Antibody Fv design against a cation-transporting ATPase

The target is a cation-transporting ATPase from Actinomycetes, and the sequence used here may be a single domain of it. The binding site spans two glutamate-rich helices, nearby loops and a short stretch of strand.

Target sequence: MPTQTFKVAGMTCQHCVASVQEELGELPGVTDVDVSLETGRVAVTSKSEISEEAASAAVREAGYTVAEWPQE

Starting Fv: VH: QVQLVQSGAEVKKPGSSVKVSCKASGGPVSSIAIHWVRQAPGQGLEWMGGIYIPVGLEDYNQRFKGRVTITADESTSTAYMELSSLRSEDTAVYYCARLRFRRYSDEAEVYWGQGTLVTVSS VL: DIVMTQTPLSLSVTPGQPASISCRSSQSLLSSNGKLPLHWYLQKPGQSPQLLIYFASIRESGVPDRFSGSGSGTDFTLKISRVEAEDVGVYYCMQKLHTPLTFGQGTKLEIK

The predicted pose of the binder on its target:
């Protein structure tokens, strides 16, 4: 199962982290979401890679923004 | 209150296709993941697949081997499930459902459509 | 795929008596955050499924307190302390740890 790591801006509390985790977890095929409040790093484990568009949509639904996505 | 309203019953011949709709209504609906679950007469529940409507991201049960296609129209808040190459054993009630379980806040948002009977007979 | 096995498949209960339904998963349902994404539904005759218990033990709003859920790892139980006529239907457990989402076979509850 692939794990993808990216950065999310604007998370300032554990409720923010929980919101991001829950929205990313709604994406079909996602099995685990790990979030570091201190760094803004998010690691998503899924059955197949998710697109930046899908991750951004879920993060936006949580009220935040994907700041860095590792692919060019 | 959010409701899931499905299209009406259908009678189909073997080898044809069916497309069932599921419209979310009754309030603002953000972050919609919709699941499709079927139930053959007198049988249990079987998950077919799901879709995250904002971007059309799909996941399928491998048991259907590409016979199922799930799509969505975000502008109308409607999901669709199309099952092709129908067989008599596909006779079932087809449900759409929102199955949201918030593991970090211990909340649930669970809604089931009313079901759509699809009968496959020659 | 995670196989969910319910026992018994059928129950006949005198009103006012307790009932117990077991659900066993083929692998642990313990998630990385310590939650158990094992959920219980009741499907009353002619109706869509309705949520009773989620995360193994949390009662959905509006569900009577005579319903309770428990379990850990692979073994889960739904209990009804006093069965009433309105409890008739088929009970399903479902796991939402991994897709494909899978259900138990169902337990039909009838009144004697």
């Amino acid at each position: 199962m692939p794990t993808q790591t990216f950065k999310v801006a604007g998370m300032t509390c554990q409720h923010c982290v929980a919101s991001v985790q829950e929205e990313l977890g709604e994406l079909p095929g996602v099995t685990d979401v790990d979030v570091s409040l201190e760094t803004g790093r998010v690691a998503v484990t899924s059955k197949s890679e998710i697109s930046e568009e899908a991750a951004s949509a879920a993060v936006r639904e949580a009220g935040y923004t994907v700041a860095e996505w590792p692919q060019e | 209150q959010v409701q899931l309203v499905q299209s009406g019953a259908e009678v189909k011949k073997p080898g044809s296709s069916v497309k069932v709709s599921c419209k979310a209504s009754g309030g603002p609906v953000s972050s919609i993941a919709i699941h499709w679950v079927r139930q053959a007469p007198g049988q249990g529940l079987e998950w077919m697949g799901g879709i995250y409507i904002p971007v059309g991201l799909e996941d399928y049960n491998q048991r259907f081997k590409g016979r199922v296609t799930i799509t969505a129209d975000e502008s109308t808040s409607t999901a669709y499930m199309e099952l092709s190459s129908l067989r008599s054993e596909d006779t079932a009630v087809y449900y759409c459902a929102r199955l949201r379980f918030r593991r970090y806040s211990d909340e649930a948002e669970v809604y089931w459509g009313q079901g759509t009977l699809v009968t496959v007979s020659s | 795929d995670i196989v969910m096995t319910q026992t018994p498949l059928s129950l006949s209960v005198t009103p006012g008596q307790p009932a117990s339904i077991s659900c066993r998963s083929s692998q642990s349902l313990l998630s990385s955050n310590g939650k158990l994404p094992l959920h219980w539904y009741l499907q009353k005759p002619g109706q869509s499924p309705q949520l009773l218990i989620y995360f193994a033990s949390i009662r959905e709003s509006g569900v009577p307190d005579r319903f309770s859920g428990s379990g850990s790892g692979t073994d889960f139980t739904l209990k009804i302390s006093r069965v009433e006529a309105e409890d008739v239907g088929v009970y399903y457990c479902m796991q939402k740890l991994h897709t494909p989402l899978t259900f138990g076979q169902g337990t039909k509850l009838e009144i004697k």

All structures here are computed, and the effect of each replacement is judged from how a predictive model rates the interface, with nothing measured. Binder residues are marked HC (heavy chain) or LC (light chain), and unmarked residues belong to the target. Numbering runs sequentially along each chain. Each variant is built on, and compared with, the best design so far, called the parent.

In the starting model, the third HC loop lies along the helix bearing Glu22, Glu23 and Glu26. The second HC loop covers Leu27 and Pro28 and reaches Lys47 and the other helix, while the light chain meets the strand at Thr31 and Asp32.

LC S32K leaves computed binding about the same. The serine hydrogen-bonds to Asp32, whereas the lysine forms salt bridges with Asp32 and Asp34. Elsewhere, HC Tyr52 picks up Ala57 and LC His98 loses Thr31. The new charge pairs may do little more than repay the cost of shedding water. The starting design remains the parent.

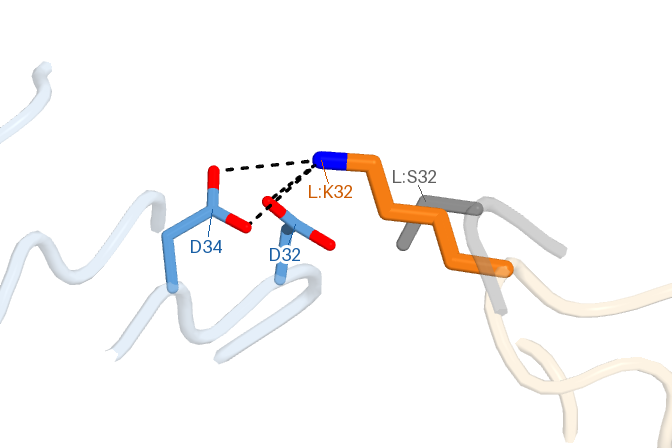
LC S32K beside Asp32 and Asp34, with the old side chain in gray, the new one in orange and target residues in blue. In every panel, a dashed line is a polar contact in that particular model; some don't hold up in repeat predictions, and the text doesn't count them.

HC I32L ranks level with the parent. Neither side chain keeps a steady contact with the target, which may be why the swap matters so little, although a backbone hydrogen bond appears between LC Thr99 and Lys47. The replacement is not kept.

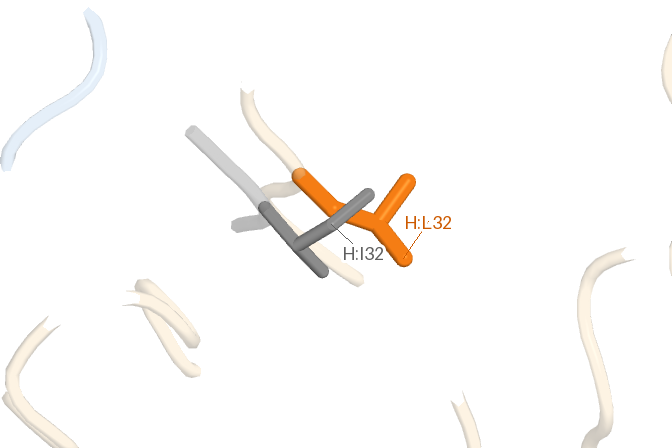
HC I32L, with no target residue near enough to draw.

HC R100S with LC T99S comes out ahead in the prediction. HC Arg100 forms a salt bridge with Glu23 and leans on Glu26, and the serine trades these for a hydrogen bond to Glu26. LC Thr99 only grazes Gly29 and Lys47, while its replacement hydrogen-bonds to Lys47. HC Leu57 slips off Pro28. Small hydroxyl side chains may fit these polar spots more easily, but the two effects cannot be separated. This variant becomes the parent.

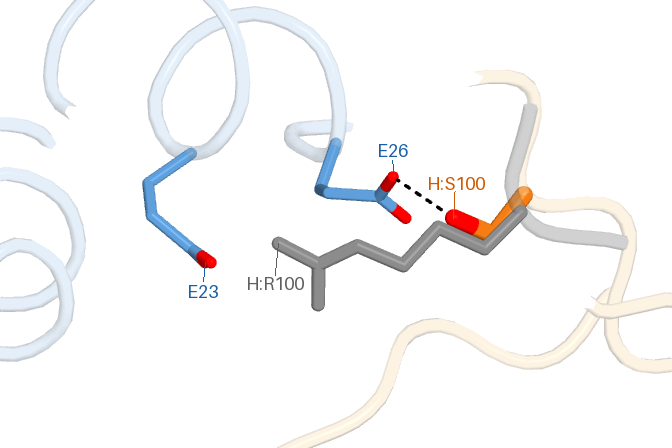
HC R100S with target Glu23 and Glu26.

With LC H98W, computed binding goes down. In the current parent, the histidine rests against Met1 and Thr31 and hydrogen-bonds to Thr31. Tryptophan touches the same residues without that bond, suggesting that a larger ring does not make up for the polar contact.

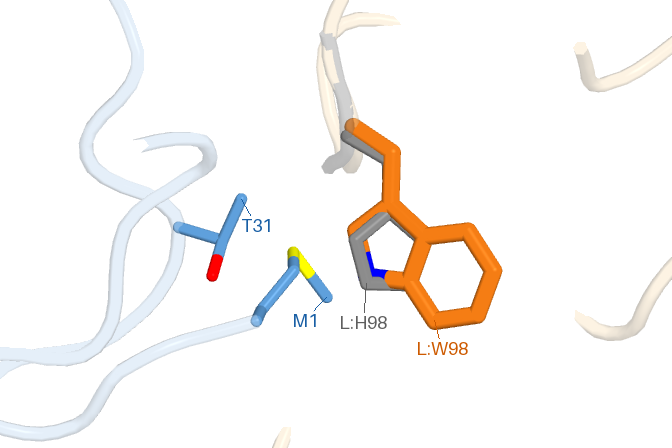
LC H98W next to target Met1 and Thr31.

The variant carrying HC Y52L and LC S32T ranks far worse. In the parent, HC Tyr52 lies against Leu27 and Pro28, and LC Ser32 hydrogen-bonds to Asp32. The variant cannot be placed reliably on the target, so there are no new contacts to interpret. Loss of the aromatic ring is a plausible cause, though this pair does not isolate it.

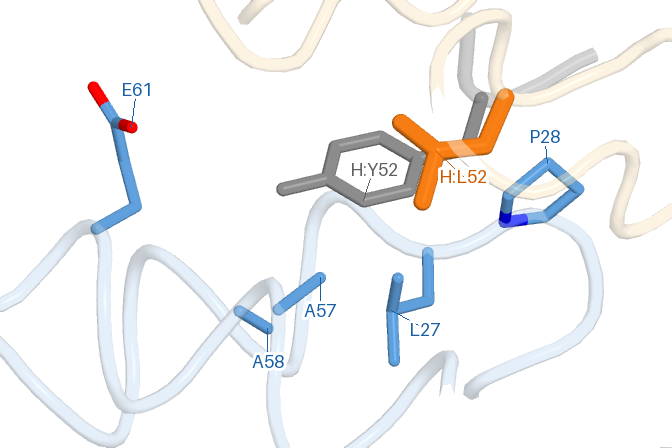
HC Y52L among target Leu27, Pro28, Ala57, Ala58 and Glu61.

HC A33V is predicted to boost binding. Alanine makes only glancing contact with Glu26, whereas valine reaches the ring of Pro28. The added methyl groups probably fill space beside this nonpolar part of the target loop. The replacement is carried forward.

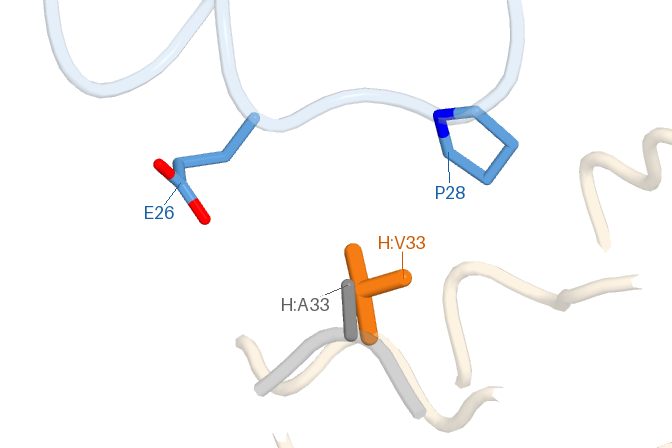
HC A33V with target Glu26 and Pro28.

Combining HC E58T with LC S32K gives a design that is superior by the score. LC Lys32 sits against Asp32 and turns the serine's hydrogen bond into a salt bridge. HC position 58 hardly reaches Pro28 with either side chain. Removing a negative charge near an acidic target could help, and the lysine alone made little difference earlier, but that was on another parent, so the credit stays unassigned. Both replacements join the parent.

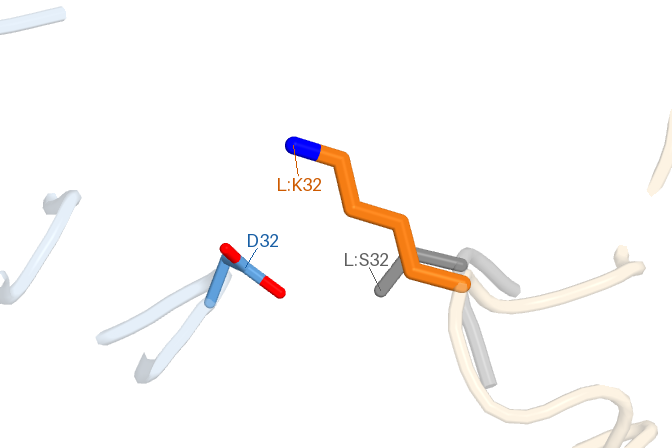
LC S32K facing target Asp32.

HC S31H together with HC R103N ranks worse. HC Ser31 touches Glu61 and hydrogen-bonds to it, and histidine keeps only the touch. At HC position 103 the backbone hydrogen bond to Glu22 survives, but a positive charge near the acidic helix is gone. Either loss could account for the decline.

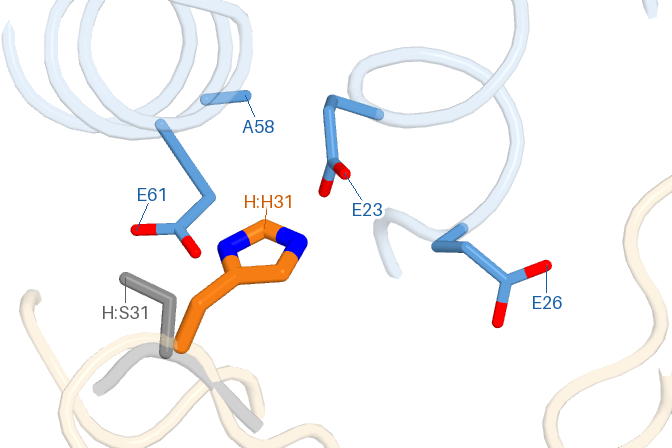
HC S31H with target Glu23, Glu26, Ala58 and Glu61.

HC S105Q plus LC H98W comes out behind in the prediction. Glutamine loses the backbone hydrogen bond that HC Ser105 makes with Glu22, and neighbouring HC Tyr104 lets go of Gln21. The tryptophan settles against Met1 and Thr31, where this parent's histidine only brushes Thr31, and LC Lys96 gains a salt bridge to Glu26. A disturbed third HC loop may outweigh these gains, though the tryptophan was also unfavorable alone.

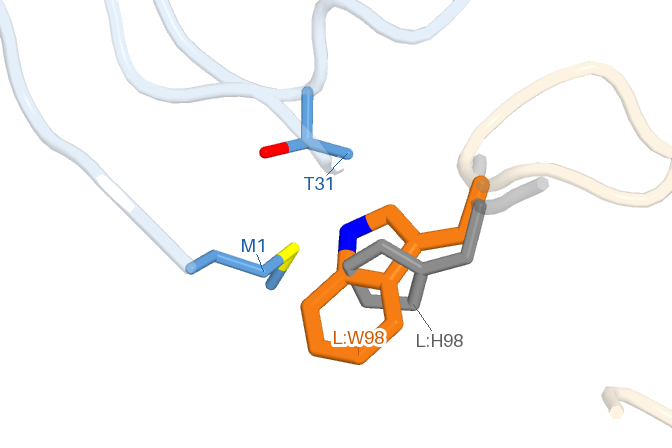
LC H98W and target residues Met1 and Thr31.

Computed binding falls steeply with HC D59S and HC S105N. HC Asp59 lies against Pro28 and Gly29, hydrogen-bonds to the Gly29 backbone and forms a salt bridge with Lys47. Serine retains only the Pro28 contact. HC Asn105 loses the backbone bond to Glu22 and finds no steady partner. Hydrogen bonds from HC Tyr60, HC Ser100 and HC Tyr104 also disappear, and new light-chain links to Glu26 and Lys47 apparently fail to compensate. Both replacements may contribute.

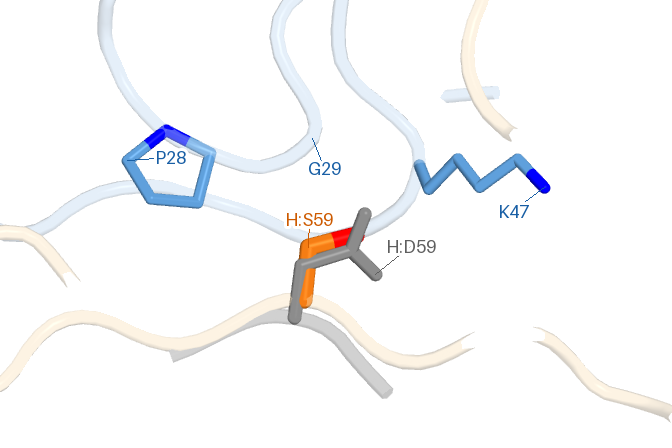
HC D59S near target Pro28, Gly29 and Lys47.

HC G50M with HC R102K is far inferior by the score. Methionine presses on Pro28, which glycine scarcely reaches. The lysine stays against Glu22 but lacks the arginine's salt bridge to Glu23. HC Leu57 gains contact with Pro28 as HC Val33 loses it, while HC Tyr52 comes off Ala57 and HC Ser31 no longer lies against Glu61. These shifts suggest crowding around the proline.

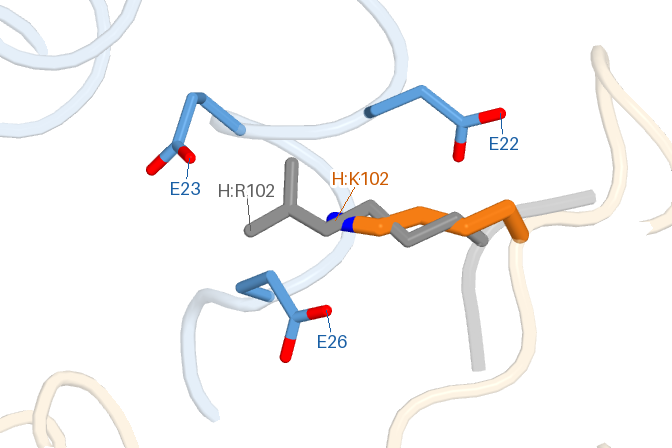
HC R102K with target Glu22, Glu23 and Glu26.

On its own, HC Y52V is predicted to diminish binding greatly. The tyrosine spans Leu27, Pro28 and Ala57 and hydrogen-bonds to the backbone of Ala58, but valine reaches only Pro28. Farther off, HC Tyr104 loses its bond to Gln21 and LC His98 meets Thr31. Nonpolar character alone seems insufficient here, probably because it takes a long side chain to bridge the target's loop and helix.

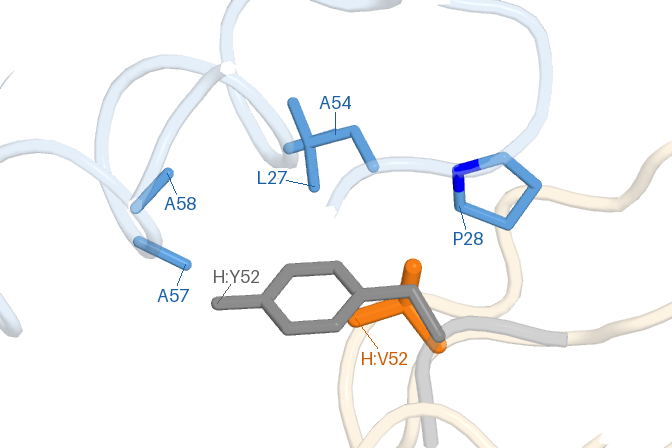
HC Y52V among target Leu27, Pro28, Ala54, Ala57 and Ala58.

Pairing HC Y52D with LC K32T puts the design far behind in the prediction. Aspartate still touches Leu27 and Pro28, but it loses Ala57 and Ala58 and brings a charge to a nonpolar patch. LC Thr32 holds Asp32 with a hydrogen bond in place of the salt bridge. Given the valine result, removing the tyrosine could be enough to explain the drop, although the threonine's share is unknown.

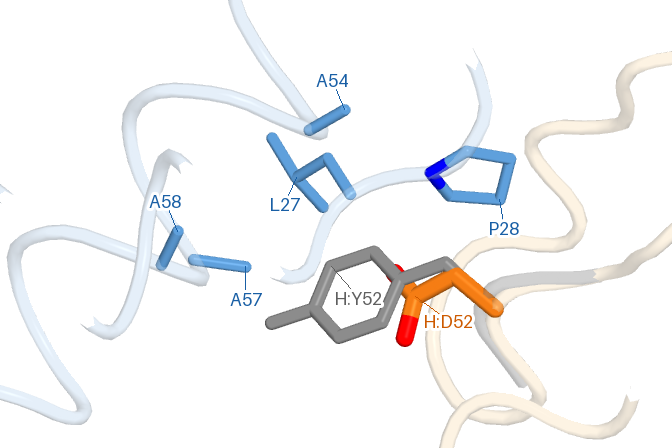
HC Y52D with target Leu27, Pro28, Ala54, Ala57 and Ala58.

HC S31P and HC Y104D together rank worse. Proline gives up the serine's hold on Glu61. HC Tyr104 lies along Ala18, Gln21 and Glu22 and hydrogen-bonds to Gln21. The aspartate keeps Ala18 and the backbone bond to Glu22, but loses Gln21 and sets its negative charge close to that of Glu22. HC Arg103 also loses its backbone bond there. Repulsion and lost contact are both likely costs.

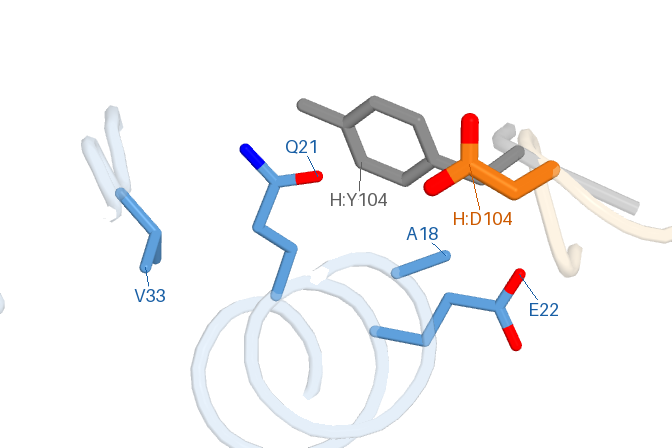
HC Y104D beside target Ala18, Gln21, Glu22 and Val33.

With HC R102K alone, computed binding is essentially unchanged, and the parent keeps its arginine. Lysine reproduces both the contact with Glu22 and the salt bridge to Glu23, so either long, positive side chain appears to serve. This points to HC G50M, alone or in combination with the lysine, as the source of the earlier large drop.

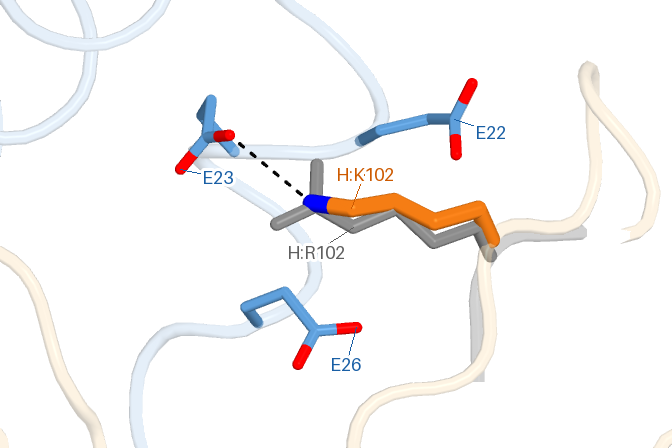
HC R102K alongside target Glu22, Glu23 and Glu26.

LC S99Y is inferior by the score. The serine's hydrogen bond to Lys47 gives way to a ring that covers Leu27, Pro28 and Gly29 and bonds to the Glu26 backbone. LC Lys96 also pairs with Glu26. However, the hydrogen bonds from HC Asp59 to Gly29, HC Ser100 to Glu26 and HC Arg103 to Glu22 all go. The bulky side chain seems to win its contacts at the heavy chain's expense.

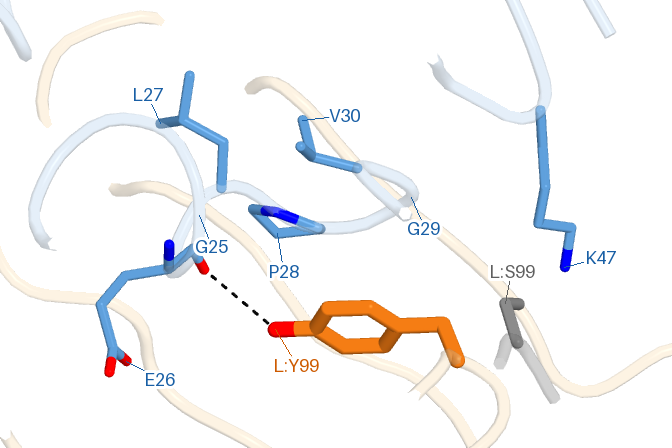
LC S99Y with the target stretch from Gly25 to Val30, and Lys47.

HC V33I lowers computed binding. Valine rests on Pro28, whereas isoleucine lies against Glu26. That glutamate loses its hydrogen bond with HC Ser100 and gains a salt bridge with LC Lys96. Taken with the alanine result, this suggests a narrow size preference, with alanine too short to reach the proline and isoleucine too large to sit as valine does.

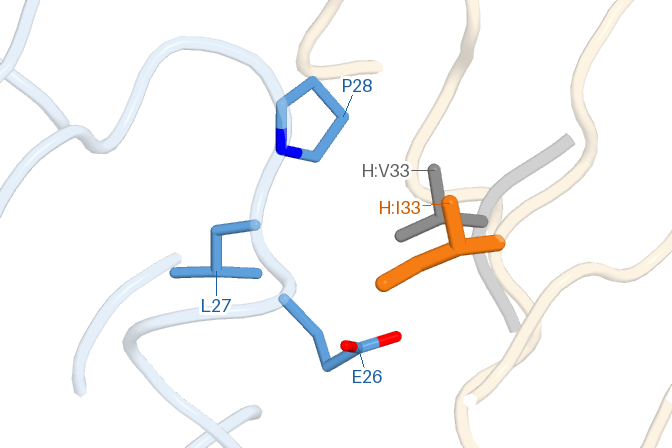
HC V33I near target Glu26, Leu27 and Pro28.

The best design overall carries HC A33V, HC E58T, HC R100S, LC S32K and LC T99S. It ranks far better than the starting Fv, and its interface is predicted with confidence.

Final Fv: VH: QVQLVQSGAEVKKPGSSVKVSCKASGGPVSSIVIHWVRQAPGQGLEWMGGIYIPVGLTDYNQRFKGRVTITADESTSTAYMELSSLRSEDTAVYYCARLSFRRYSDEAEVYWGQGTLVTVSS VL: DIVMTQTPLSLSVTPGQPASISCRSSQSLLSKNGKLPLHWYLQKPGQSPQLLIYFASIRESGVPDRFSGSGSGTDFTLKISRVEAEDVGVYYCMQKLHSPLTFGQGTKLEIK

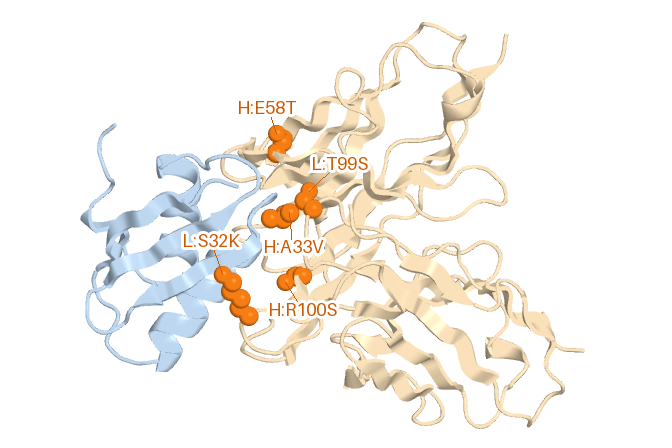
The whole final complex, with the target in pale blue, the binder in pale orange and side chains that differ from the start as orange spheres.

The predictions favor a binder that fits closely around the nonpolar patch at Leu27 and Pro28. The clearest preferences are tyrosine at HC 52, reaching across to Ala57 and Ala58, and valine at HC 33. Beside them, the favored arrangement has aspartate at HC 59 and serine at LC 99 holding Lys47, with glycine left at HC 50, though much of that evidence comes from paired replacements.

Along the acidic helix, the predictions favor arginine or lysine at HC 102 for Glu23. With less certainty, they support serine at HC 100 for Glu26, tyrosine at HC 104, and serine at HC 105 in a loop that keeps its backbone bonds to Glu22. At the edges, the best design uses serine at HC 31 for Glu61 and lysine at LC 32 for Asp32, although that lysine shows no gain alone.

The changes to avoid are a shorter side chain at HC 52, tryptophan at LC 98, extra bulk at HC 33, HC 50 or LC 99, and probably negative charge beside Glu22. Added contacts, even salt bridges, tend not to raise predicted binding when they come at the cost of the heavy chain's existing hydrogen bonds.